# Designing a nanobody against ribosomal protein bS6

The target is small ribosomal subunit protein bS6.

Target sequence: MATTKYEVTYIIKPDIDEDNKKALVENYDKVIADNGGTMVESKDWGKRRFAYEIDKYREGTYHIMTFTADNADAVNEFSRLSKIDNAILRSMTVKLDK

Starting nanobody, numbered sequentially along the chain: EVQLVESGGGLVQPGGSLRLSCAASGYSVSLYIMGWYRQAPGKGREFVAAIFGDGSTKYADSVKGRFTISRDNSKNTVYLQMNSLRAEDTAVYYCAAMDLRRGLTTYWGQGTQVTVSS

Predicted starting complex, target first:
């Protein structure tokens, strides 16, 4: 069975409180699991300043998920949800199996 | 157009050191997240190190204390200093540039081979 490793980075608005950030991260971890992903790592890389303004913010909190999946369902659902989530500034998916 | 060119790979003995370079053109390395990834034969590509726009850094646990990412804005170049090299560090090392302004576009170099062997 062909299994693909994905790295998903998403950036959370800096003004989210810690309880809401924790709930947000747990929700996206669950989105991966519910859509056929097997989580390898989900880490908070901390708040960091941007070199330039993004959506009127100069900083954001980076979160990194590394997971494996047999298809793109988890990545596609994450991408769909993160794009409409007001708390997410940016997100990026990197396919790591090549 | 963004181009990333890695160099500095080679054959080195265990415990040795190498410095990899990633020369960028078309973009300023100070404006983007620059990173190093590596891929050993038969394995997936894995994260090694990143340097952010504010100069802060992040490392994979397997390389902490041995590898250092840095940049020289005047040369538009990012470096990976690799010390205390081990056989498991053998891989093709790739430079990556991550552009947050244009919808999170990732640019990759062609890679440079690092081989740690007696």
């Amino acid at each position: 069975m062909a299994t693909t490793k994905y790295e998903v980075t998403y950036i959370i608005k800096p003004d989210i409180d810690e309880d809401n950030k924790k709930a947000l991260v747990e929700n996206y971890d669950k989105v991966i699991a519910d859509n056929g992903g097997t989580m390898v790592e989900s880490k908070d890389w901390g708040k960091r300043r941007f070199a330039y303004e993004i959506d009127k913010y100069r900083e954001g909190t980076y979160h990194i998920m590394t997971f494996t999946a047999d298809n793109a369902d988890a990545v596609n659902e994450f991408s769909r949800l993160s794009k409409i989530d007001n708390a997410i500034l940016r997100s990026m998916t990197v396919k790591l199996d090549k | 157009e963004v181009q990333l060119v890695e160099s500095g790979g080679g054959l080195v003995q265990p415990g040795g050191s190498l410095r990899l370079s990633c020369a960028a053109s078309g973009y300023s390395v100070s404006l983007y997240i620059m990173g190093w990834y590596r891929q050993a034969p038969g394995k997936g590509r894995e994260f090694v190190a990143a340097i952010f726009g504010d100069g802060s850094t992040k490392y994979a646990d397997s390389v902490k204390g041995r590898f250092t990412i840095s940049r020289d804005n005047s040369k538009n170049t990012v470096y990976l200093q690799m010390n205390s090299l081990r056989a498991e560090d053998t891989a093709v090392y790739y430079c990556a540039a991550m552009d947050l302004r244009r919808g999170l576009t990732t640019y990759w170099g062609q890679g440079t081979q690092v081989t740690v062997s007696s």

All structures and binding changes here are computed, and none is confirmed by measurement.

## p.Asp99Val

Is the binder's p.Asp99Val variant predicted to be stronger or weaker than the starting design?

Prediction: much weaker. Asp99 in CDR3 only grazes target Tyr52, yet valine leaves no reliable binding pose. The contacts do not explain this; perhaps aspartate supports the loop's shape.

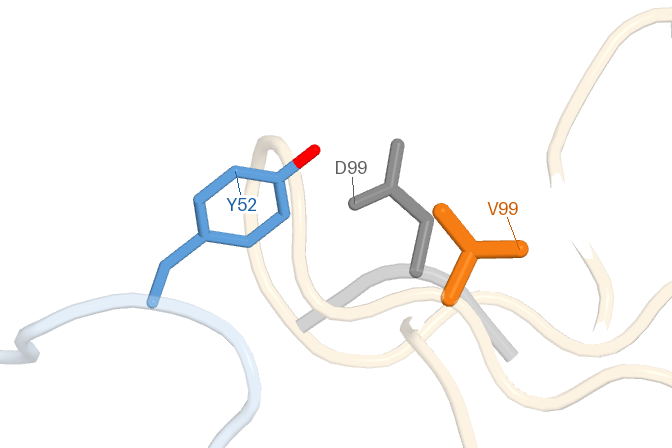
p.Asp99Val near target Tyr52, with the old side chain gray, the new one orange and target residues blue. Throughout, dashed lines are the polar contacts of just the one model drawn; some don't hold up in repeat predictions, and the text doesn't count them.

## p.Ser30Asp and p.Phe52Leu

Imagine adding just p.Ser30Asp and p.Phe52Leu. How does predicted affinity compare?

Prediction: far lower, with no dependable pose. Ser30 in CDR1 skims target Ala51, while Phe52 in CDR2 rests against target Trp45, Arg48 and Tyr62. Leucine may fill that aromatic patch poorly, though either change could be responsible.

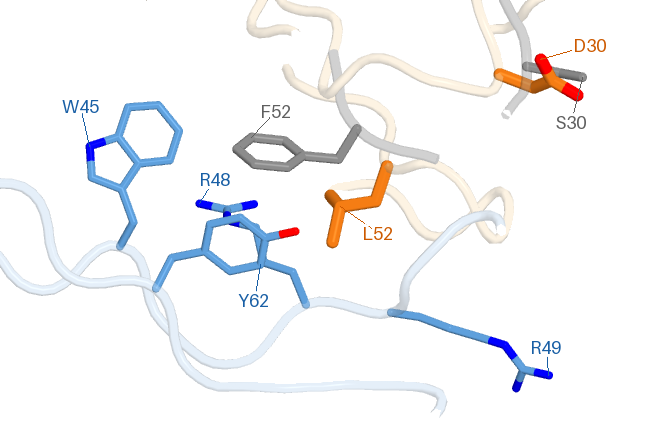
p.Phe52Leu and p.Ser30Asp with target Trp45, Arg48, Arg49 and Tyr62.

## p.Phe52Tyr, p.Leu100Tyr and p.Thr106Ser

After p.Phe52Tyr, p.Leu100Tyr and p.Thr106Ser, does predicted binding go down?

Prediction: yes, sharply, and the pose becomes uncertain. In CDR3, Leu100 contacts target Ile11 and Ile54, while Thr106 brushes target Met92 and Val94. The new tyrosines may bury hydroxyls without partners, but this trial isolates neither.

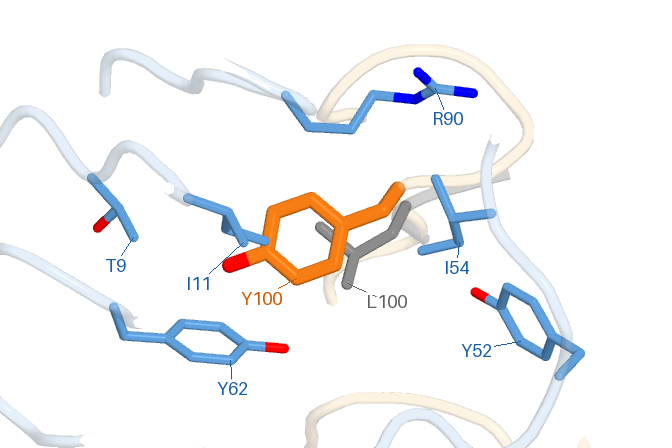
p.Leu100Tyr, overlaid on the earlier pose, near target Ile11, Tyr52 and Ile54.

## p.Leu31Asn, p.Tyr32Asn and p.Phe52Gly

With p.Leu31Asn, p.Tyr32Asn and p.Phe52Gly, would modelled binding strengthen?

Prediction: no, it would weaken greatly, with no credible pose. In CDR1, Leu31 leans on target Tyr52, and Tyr32 has no lasting contact. Glycine also removes the binder's Phe52 ring, so lost hydrophobic surface is a plausible cause.

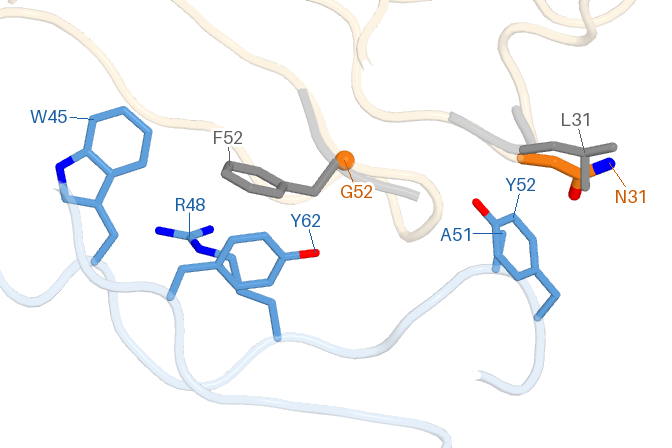
p.Phe52Gly and p.Leu31Asn, overlaid on the earlier pose, near target Trp45, Tyr52 and Tyr62.

## p.Gly53Ala, p.Asp54Thr and p.Leu104Asp

Is the p.Gly53Ala, p.Asp54Thr and p.Leu104Asp variant predicted to be stronger or weaker?

Prediction: much weaker, without a settled pose. In CDR2, Gly53 grazes target Ala51, and Asp54 hydrogen-bonds to the backbone of target Arg49. Leu104 in CDR3 covers target Arg90, Ser91 and Met92. Disturbing that bond or burying a charge could each be costly.

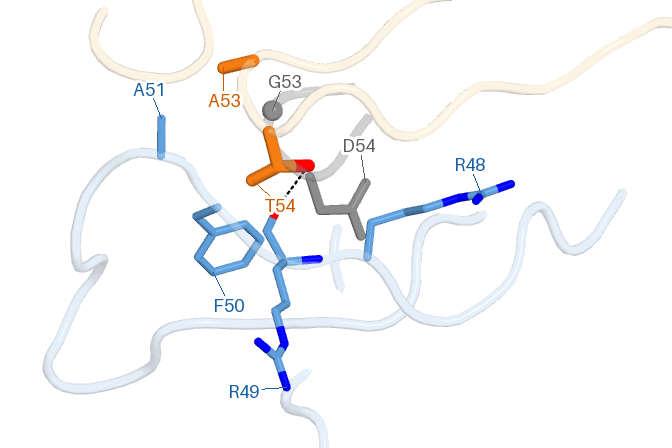
p.Asp54Thr and p.Gly53Ala with target Arg48, Arg49, Phe50 and Ala51.

## p.Phe52Tyr, p.Lys58Glu and p.Leu100Ile

Picture the binder with p.Phe52Tyr, p.Lys58Glu and p.Leu100Ile. How does predicted affinity compare?

Prediction: far lower, with no trustworthy pose. Lys58 in CDR2 lies against target Trp45, near the like charge of target Arg48. Glutamate should relieve that repulsion, but two hydrophobic contact residues change alongside it, obscuring its effect.

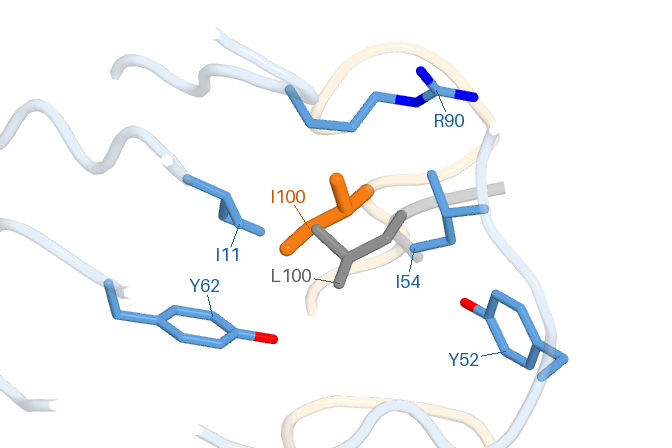
p.Leu100Ile, overlaid on the earlier pose, near target Ile11, Tyr52 and Ile54.

## p.Tyr32Leu, p.Gly53Asn and p.Leu100Phe

Following p.Tyr32Leu, p.Gly53Asn and p.Leu100Phe, does predicted binding fall?

Prediction: no, it rises greatly. Asn53 nestles against target Phe50 and Ala51 and hydrogen-bonds to the latter's backbone. Phe100 spreads across target Thr9, Ile11, Ser91 and Met92, a strand surface that seems to suit a flat ring. Leu32 makes no lasting contact, and binder Asp54 and Leu104 lose some packing.

The credit cannot be divided, and all three changes carry forward into the best design so far.

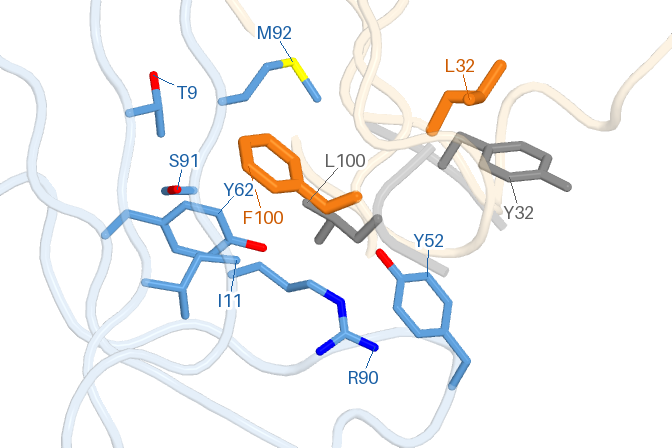
p.Leu100Phe and p.Tyr32Leu with target Thr9, Ile11, Ser91 and Met92.

## p.Lys58Trp

If the best design so far carried p.Lys58Trp, would modelled binding strengthen?

Prediction: no, it would weaken greatly, leaving no reliable pose. Lysine fits against target Trp45 and Arg48 despite its charge. A rigid double ring is probably too bulky there.

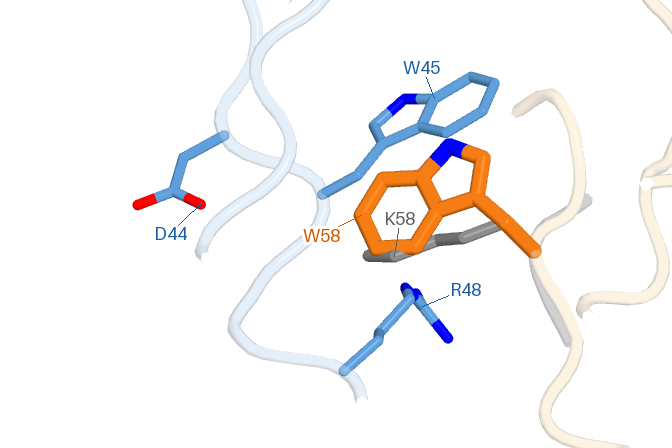
p.Lys58Trp with target Asp44, Trp45 and Arg48.

## p.Phe100Ile

Is the p.Phe100Ile variant predicted to be stronger or weaker than the best design so far?

Prediction: weaker. Isoleucine keeps target Ile11 and Met92 but trades Thr9 and Ser91 for Phe50, Tyr52 and Ile54. Binder Asn53 also loses its hydrogen bond to target Ala51. Despite new contacts, the branched side chain appears to fit less well than the ring.

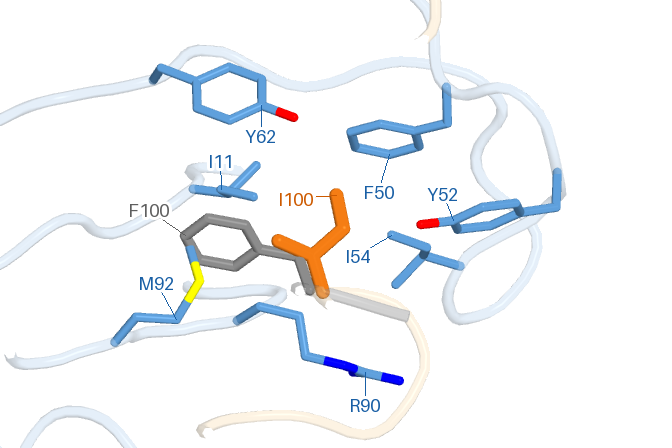
p.Phe100Ile with target Ile11, Phe50, Tyr52, Ile54 and Met92.

## p.Thr57Gln, p.Lys58Trp and p.Met98Val

Suppose we add p.Thr57Gln, p.Lys58Trp and p.Met98Val. How does predicted affinity compare?

Prediction: far lower, with the pose unresolved. Thr57 in CDR2 skims target Arg48, and Met98 in CDR3 rests on target Met92. Trp58 is already damaging alone, so we learn little about its companions.

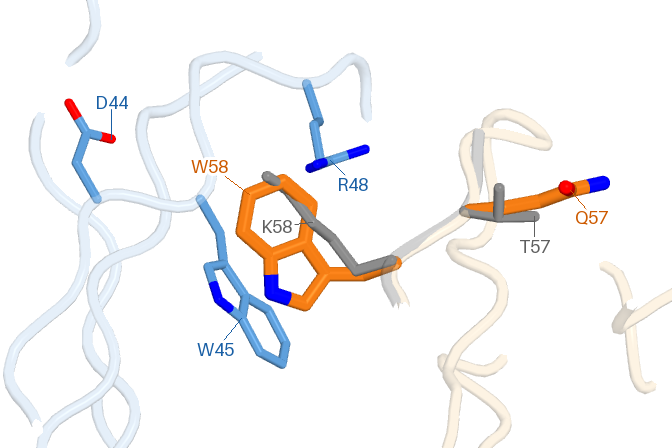
p.Lys58Trp and p.Thr57Gln, overlaid on the earlier pose, with target Asp44, Trp45 and Arg48.

## p.Ser30Asp, p.Asp54Ile and p.Thr106Ile

After p.Ser30Asp, p.Asp54Ile and p.Thr106Ile, does predicted binding drop?

Prediction: yes, steeply, and no convincing pose emerges. Binder Ser30 and Thr106 make only glancing contacts. Isoleucine's side chain cannot reproduce Asp54's hydrogen bond to target Arg49, making it a suspect, though an unproven one.

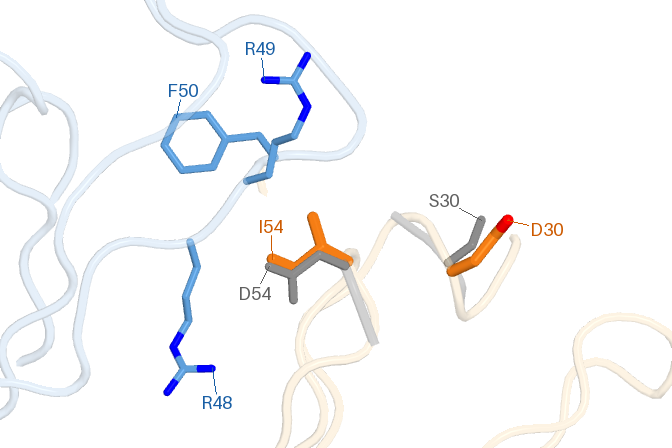
p.Asp54Ile and p.Ser30Asp, overlaid on the earlier pose, with target Arg48, Arg49 and Phe50.

## p.Thr105Ile

Would p.Thr105Ile strengthen modelled binding?

Prediction: no, it would weaken it. Thr105 in CDR3 brushes target Met92, whereas isoleucine finds no lasting partner. Binder Asp54 regains packing against target Arg49, but Asn53 loses its bond to target Ala51, suggesting an indirect cost.

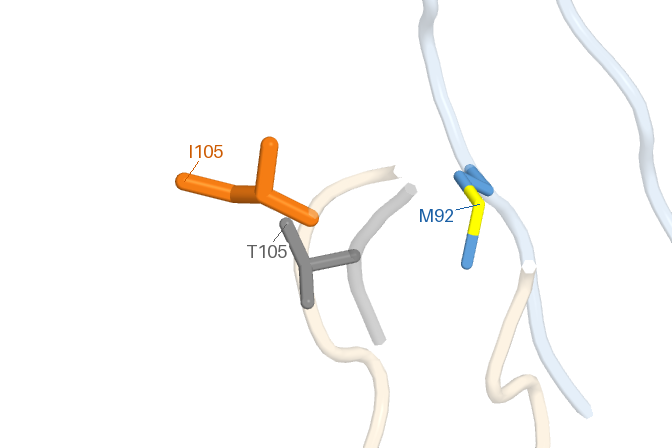
p.Thr105Ile near target Met92.

## p.Leu31Val and p.Phe100Ile

Is the p.Leu31Val and p.Phe100Ile variant predicted to be stronger or weaker?

Prediction: much weaker, with no dependable pose. Binder Leu31 now only grazes target Ala51 and Tyr52. Still, Ile100 alone keeps a pose and costs less, so valine probably adds to the harm.

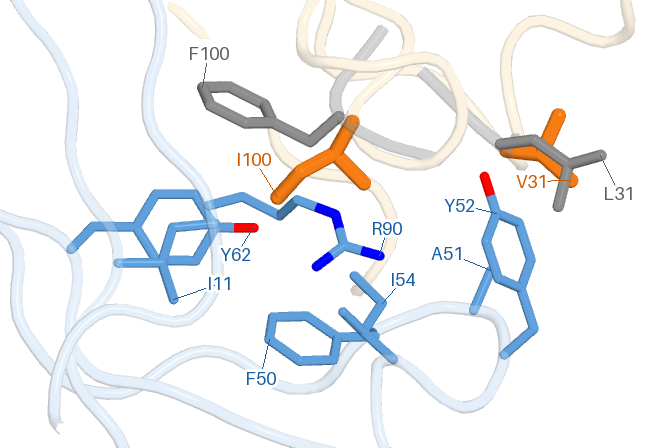
p.Phe100Ile and p.Leu31Val with target Ile11, Ala51 and Tyr52.

## p.Leu104Ser and p.Thr105Met

Imagine adding only p.Leu104Ser and p.Thr105Met. How does predicted affinity compare?

Prediction: roughly unchanged. Ser104 gives up leucine's contact with target Arg90 but hydrogen-bonds to the target's Ser91 backbone and touches its Met92. Met105, like threonine, only skims that methionine. Gains and losses seem to balance, and neither change is kept.

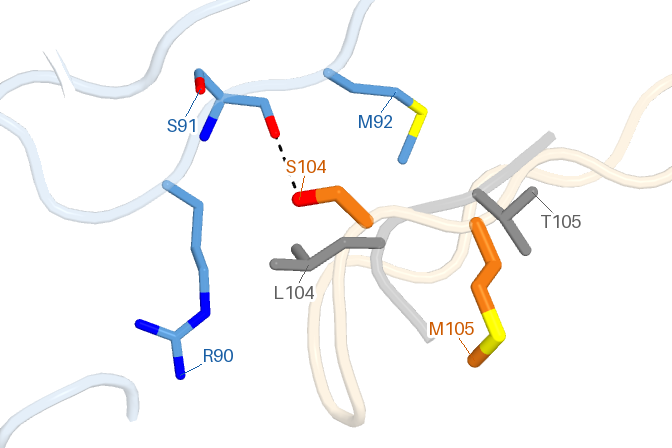
p.Leu104Ser and p.Thr105Met with target Arg90, Ser91 and Met92.

## p.Leu31Thr

After p.Leu31Thr, does predicted binding go down?

Prediction: yes, greatly. Leucine grazes target Ala51 and Tyr52, and threonine just Tyr52. So small a difference does not explain the drop; leucine may help shape CDR1.

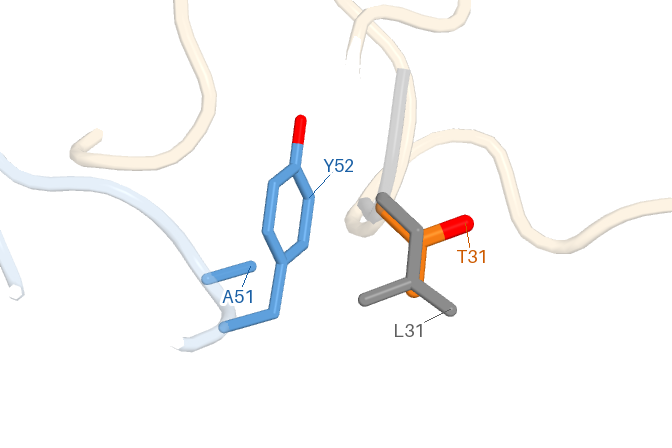
p.Leu31Thr with target Ala51 and Tyr52.

## p.Met98Lys

If the binder carried p.Met98Lys, would modelled binding strengthen?

Prediction: yes, it would. Lysine preserves methionine's packing against target Met92 and adds a salt bridge to target Glu7, while binder Phe100 gains contact with target Arg90. A long hydrocarbon stem with a positive tip apparently suits this mixed surface. The change carries forward.

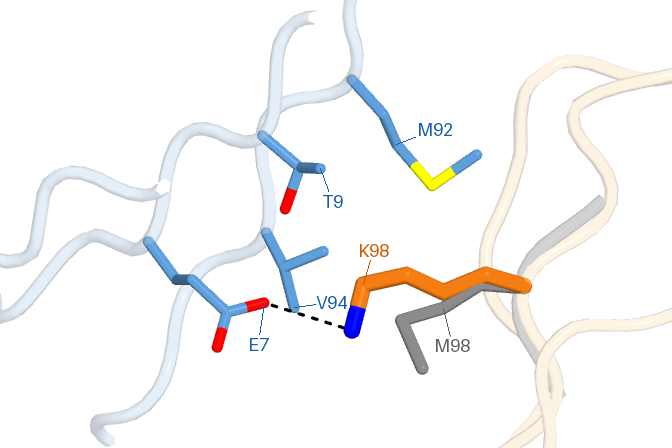
p.Met98Lys with target Glu7, Thr9, Met92 and Val94.

## p.Phe52Val and p.Leu104Trp

Is the p.Phe52Val and p.Leu104Trp variant predicted to be stronger or weaker than the best design so far?

Prediction: much weaker, lacking a credible pose. Valine may leave a gap beside target Trp45 and Tyr62, while tryptophan may crowd the site where leucine meets target Arg90.

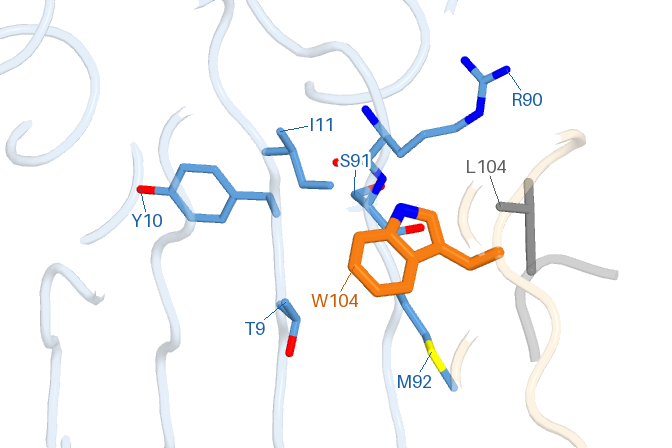
p.Leu104Trp with target Thr9, Ile11, Arg90, Ser91 and Met92.

## p.Lys58Glu, p.Lys98Tyr and p.Phe100Leu

Consider a version with p.Lys58Glu, p.Lys98Tyr and p.Phe100Leu. How does predicted affinity compare?

Prediction: far lower. Glu58 forms a salt bridge with target Arg48, but Tyr98 forfeits the one with target Glu7, and Leu100 leaves target Thr9 and Ser91. Framework contacts with target Lys5 and Leu96 also disappear. One attractive charge pair seems unable to offset these losses.

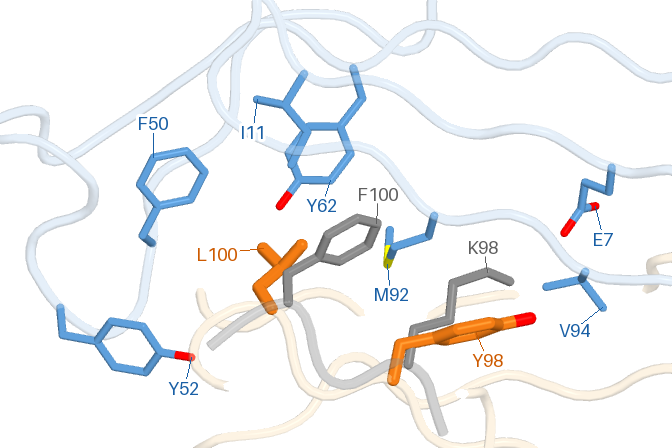
p.Phe100Leu and p.Lys98Tyr with target Glu7, Ile11, Met92 and Val94.

## p.Lys58Gln and p.Thr106Val

Following p.Lys58Gln and p.Thr106Val, does predicted binding fall?

Prediction: no, it rises. Gln58 stays against target Trp45 and replaces a like-charge encounter with a hydrogen bond to target Arg48, which binder Thr57 now also engages through a backbone hydrogen bond. Nonpolar Val106 settles onto target Val94, which threonine only brushes. Either may contribute, and both carry forward.

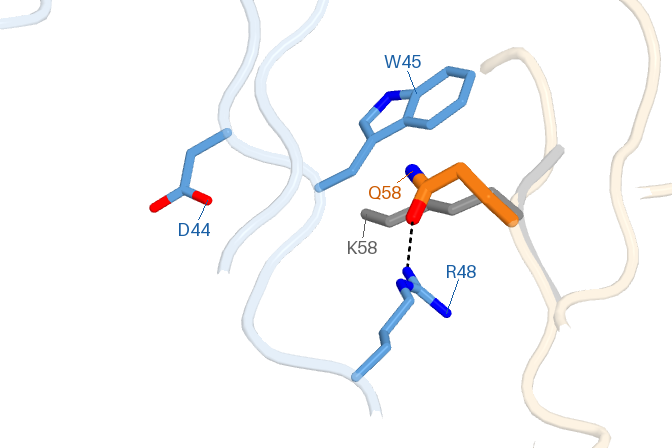
p.Lys58Gln with target Asp44, Trp45 and Arg48.

## What does bS6 want from a binder?

The best design overall combines p.Tyr32Leu, p.Gly53Asn, p.Lys58Gln, p.Met98Lys, p.Leu100Phe and p.Thr106Val. It has a confidently modelled interface and is predicted to bind far better than the start.

Final sequence: EVQLVESGGGLVQPGGSLRLSCAASGYSVSLLIMGWYRQAPGKGREFVAAIFNDGSTQYADSVKGRFTISRDNSKNTVYLQMNSLRAEDTAVYYCAAKDFRRGLTVYWGQGTQVTVSS

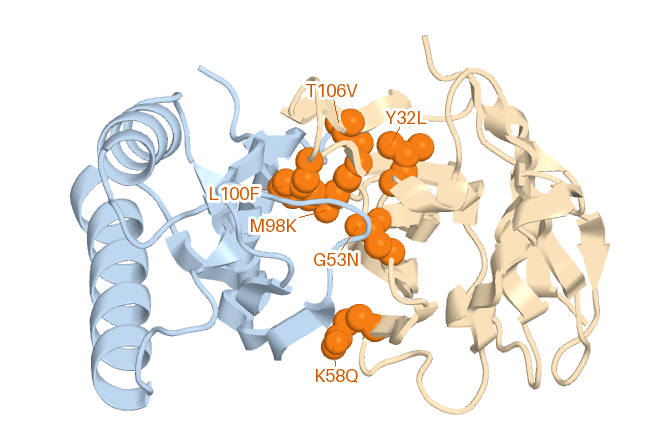
The final complex, with the target pale blue, the binder pale orange and changed side chains as orange spheres.

In CDR3, the predictions favor an aromatic Phe100 over target Thr9, Ile11, Ser91 and Met92, a long, positive Lys98 reaching target Glu7, and possibly a small nonpolar Val106 against target Val94.

In CDR2, they favor Phe52 against target Trp45, Arg48 and Tyr62, although it is never changed alone. Around it, they favor polar partners: Asn53 and Asp54 for the target backbone at Ala51 and Arg49, and Ser56 and neutral Gln58 for target Arg48.

The framework contributes too, though untested. Binder Tyr37 hydrogen-bonds to target Glu7, Asp61 pairs with target Lys43, Phe47 meets target Trp45, and Arg45 and Trp108 hold target Leu96.

The predictions argue against binder Trp58, Ile100 and Ile105. They also discourage casually replacing Leu31 or Asp99, which appear to matter more than their light contacts suggest.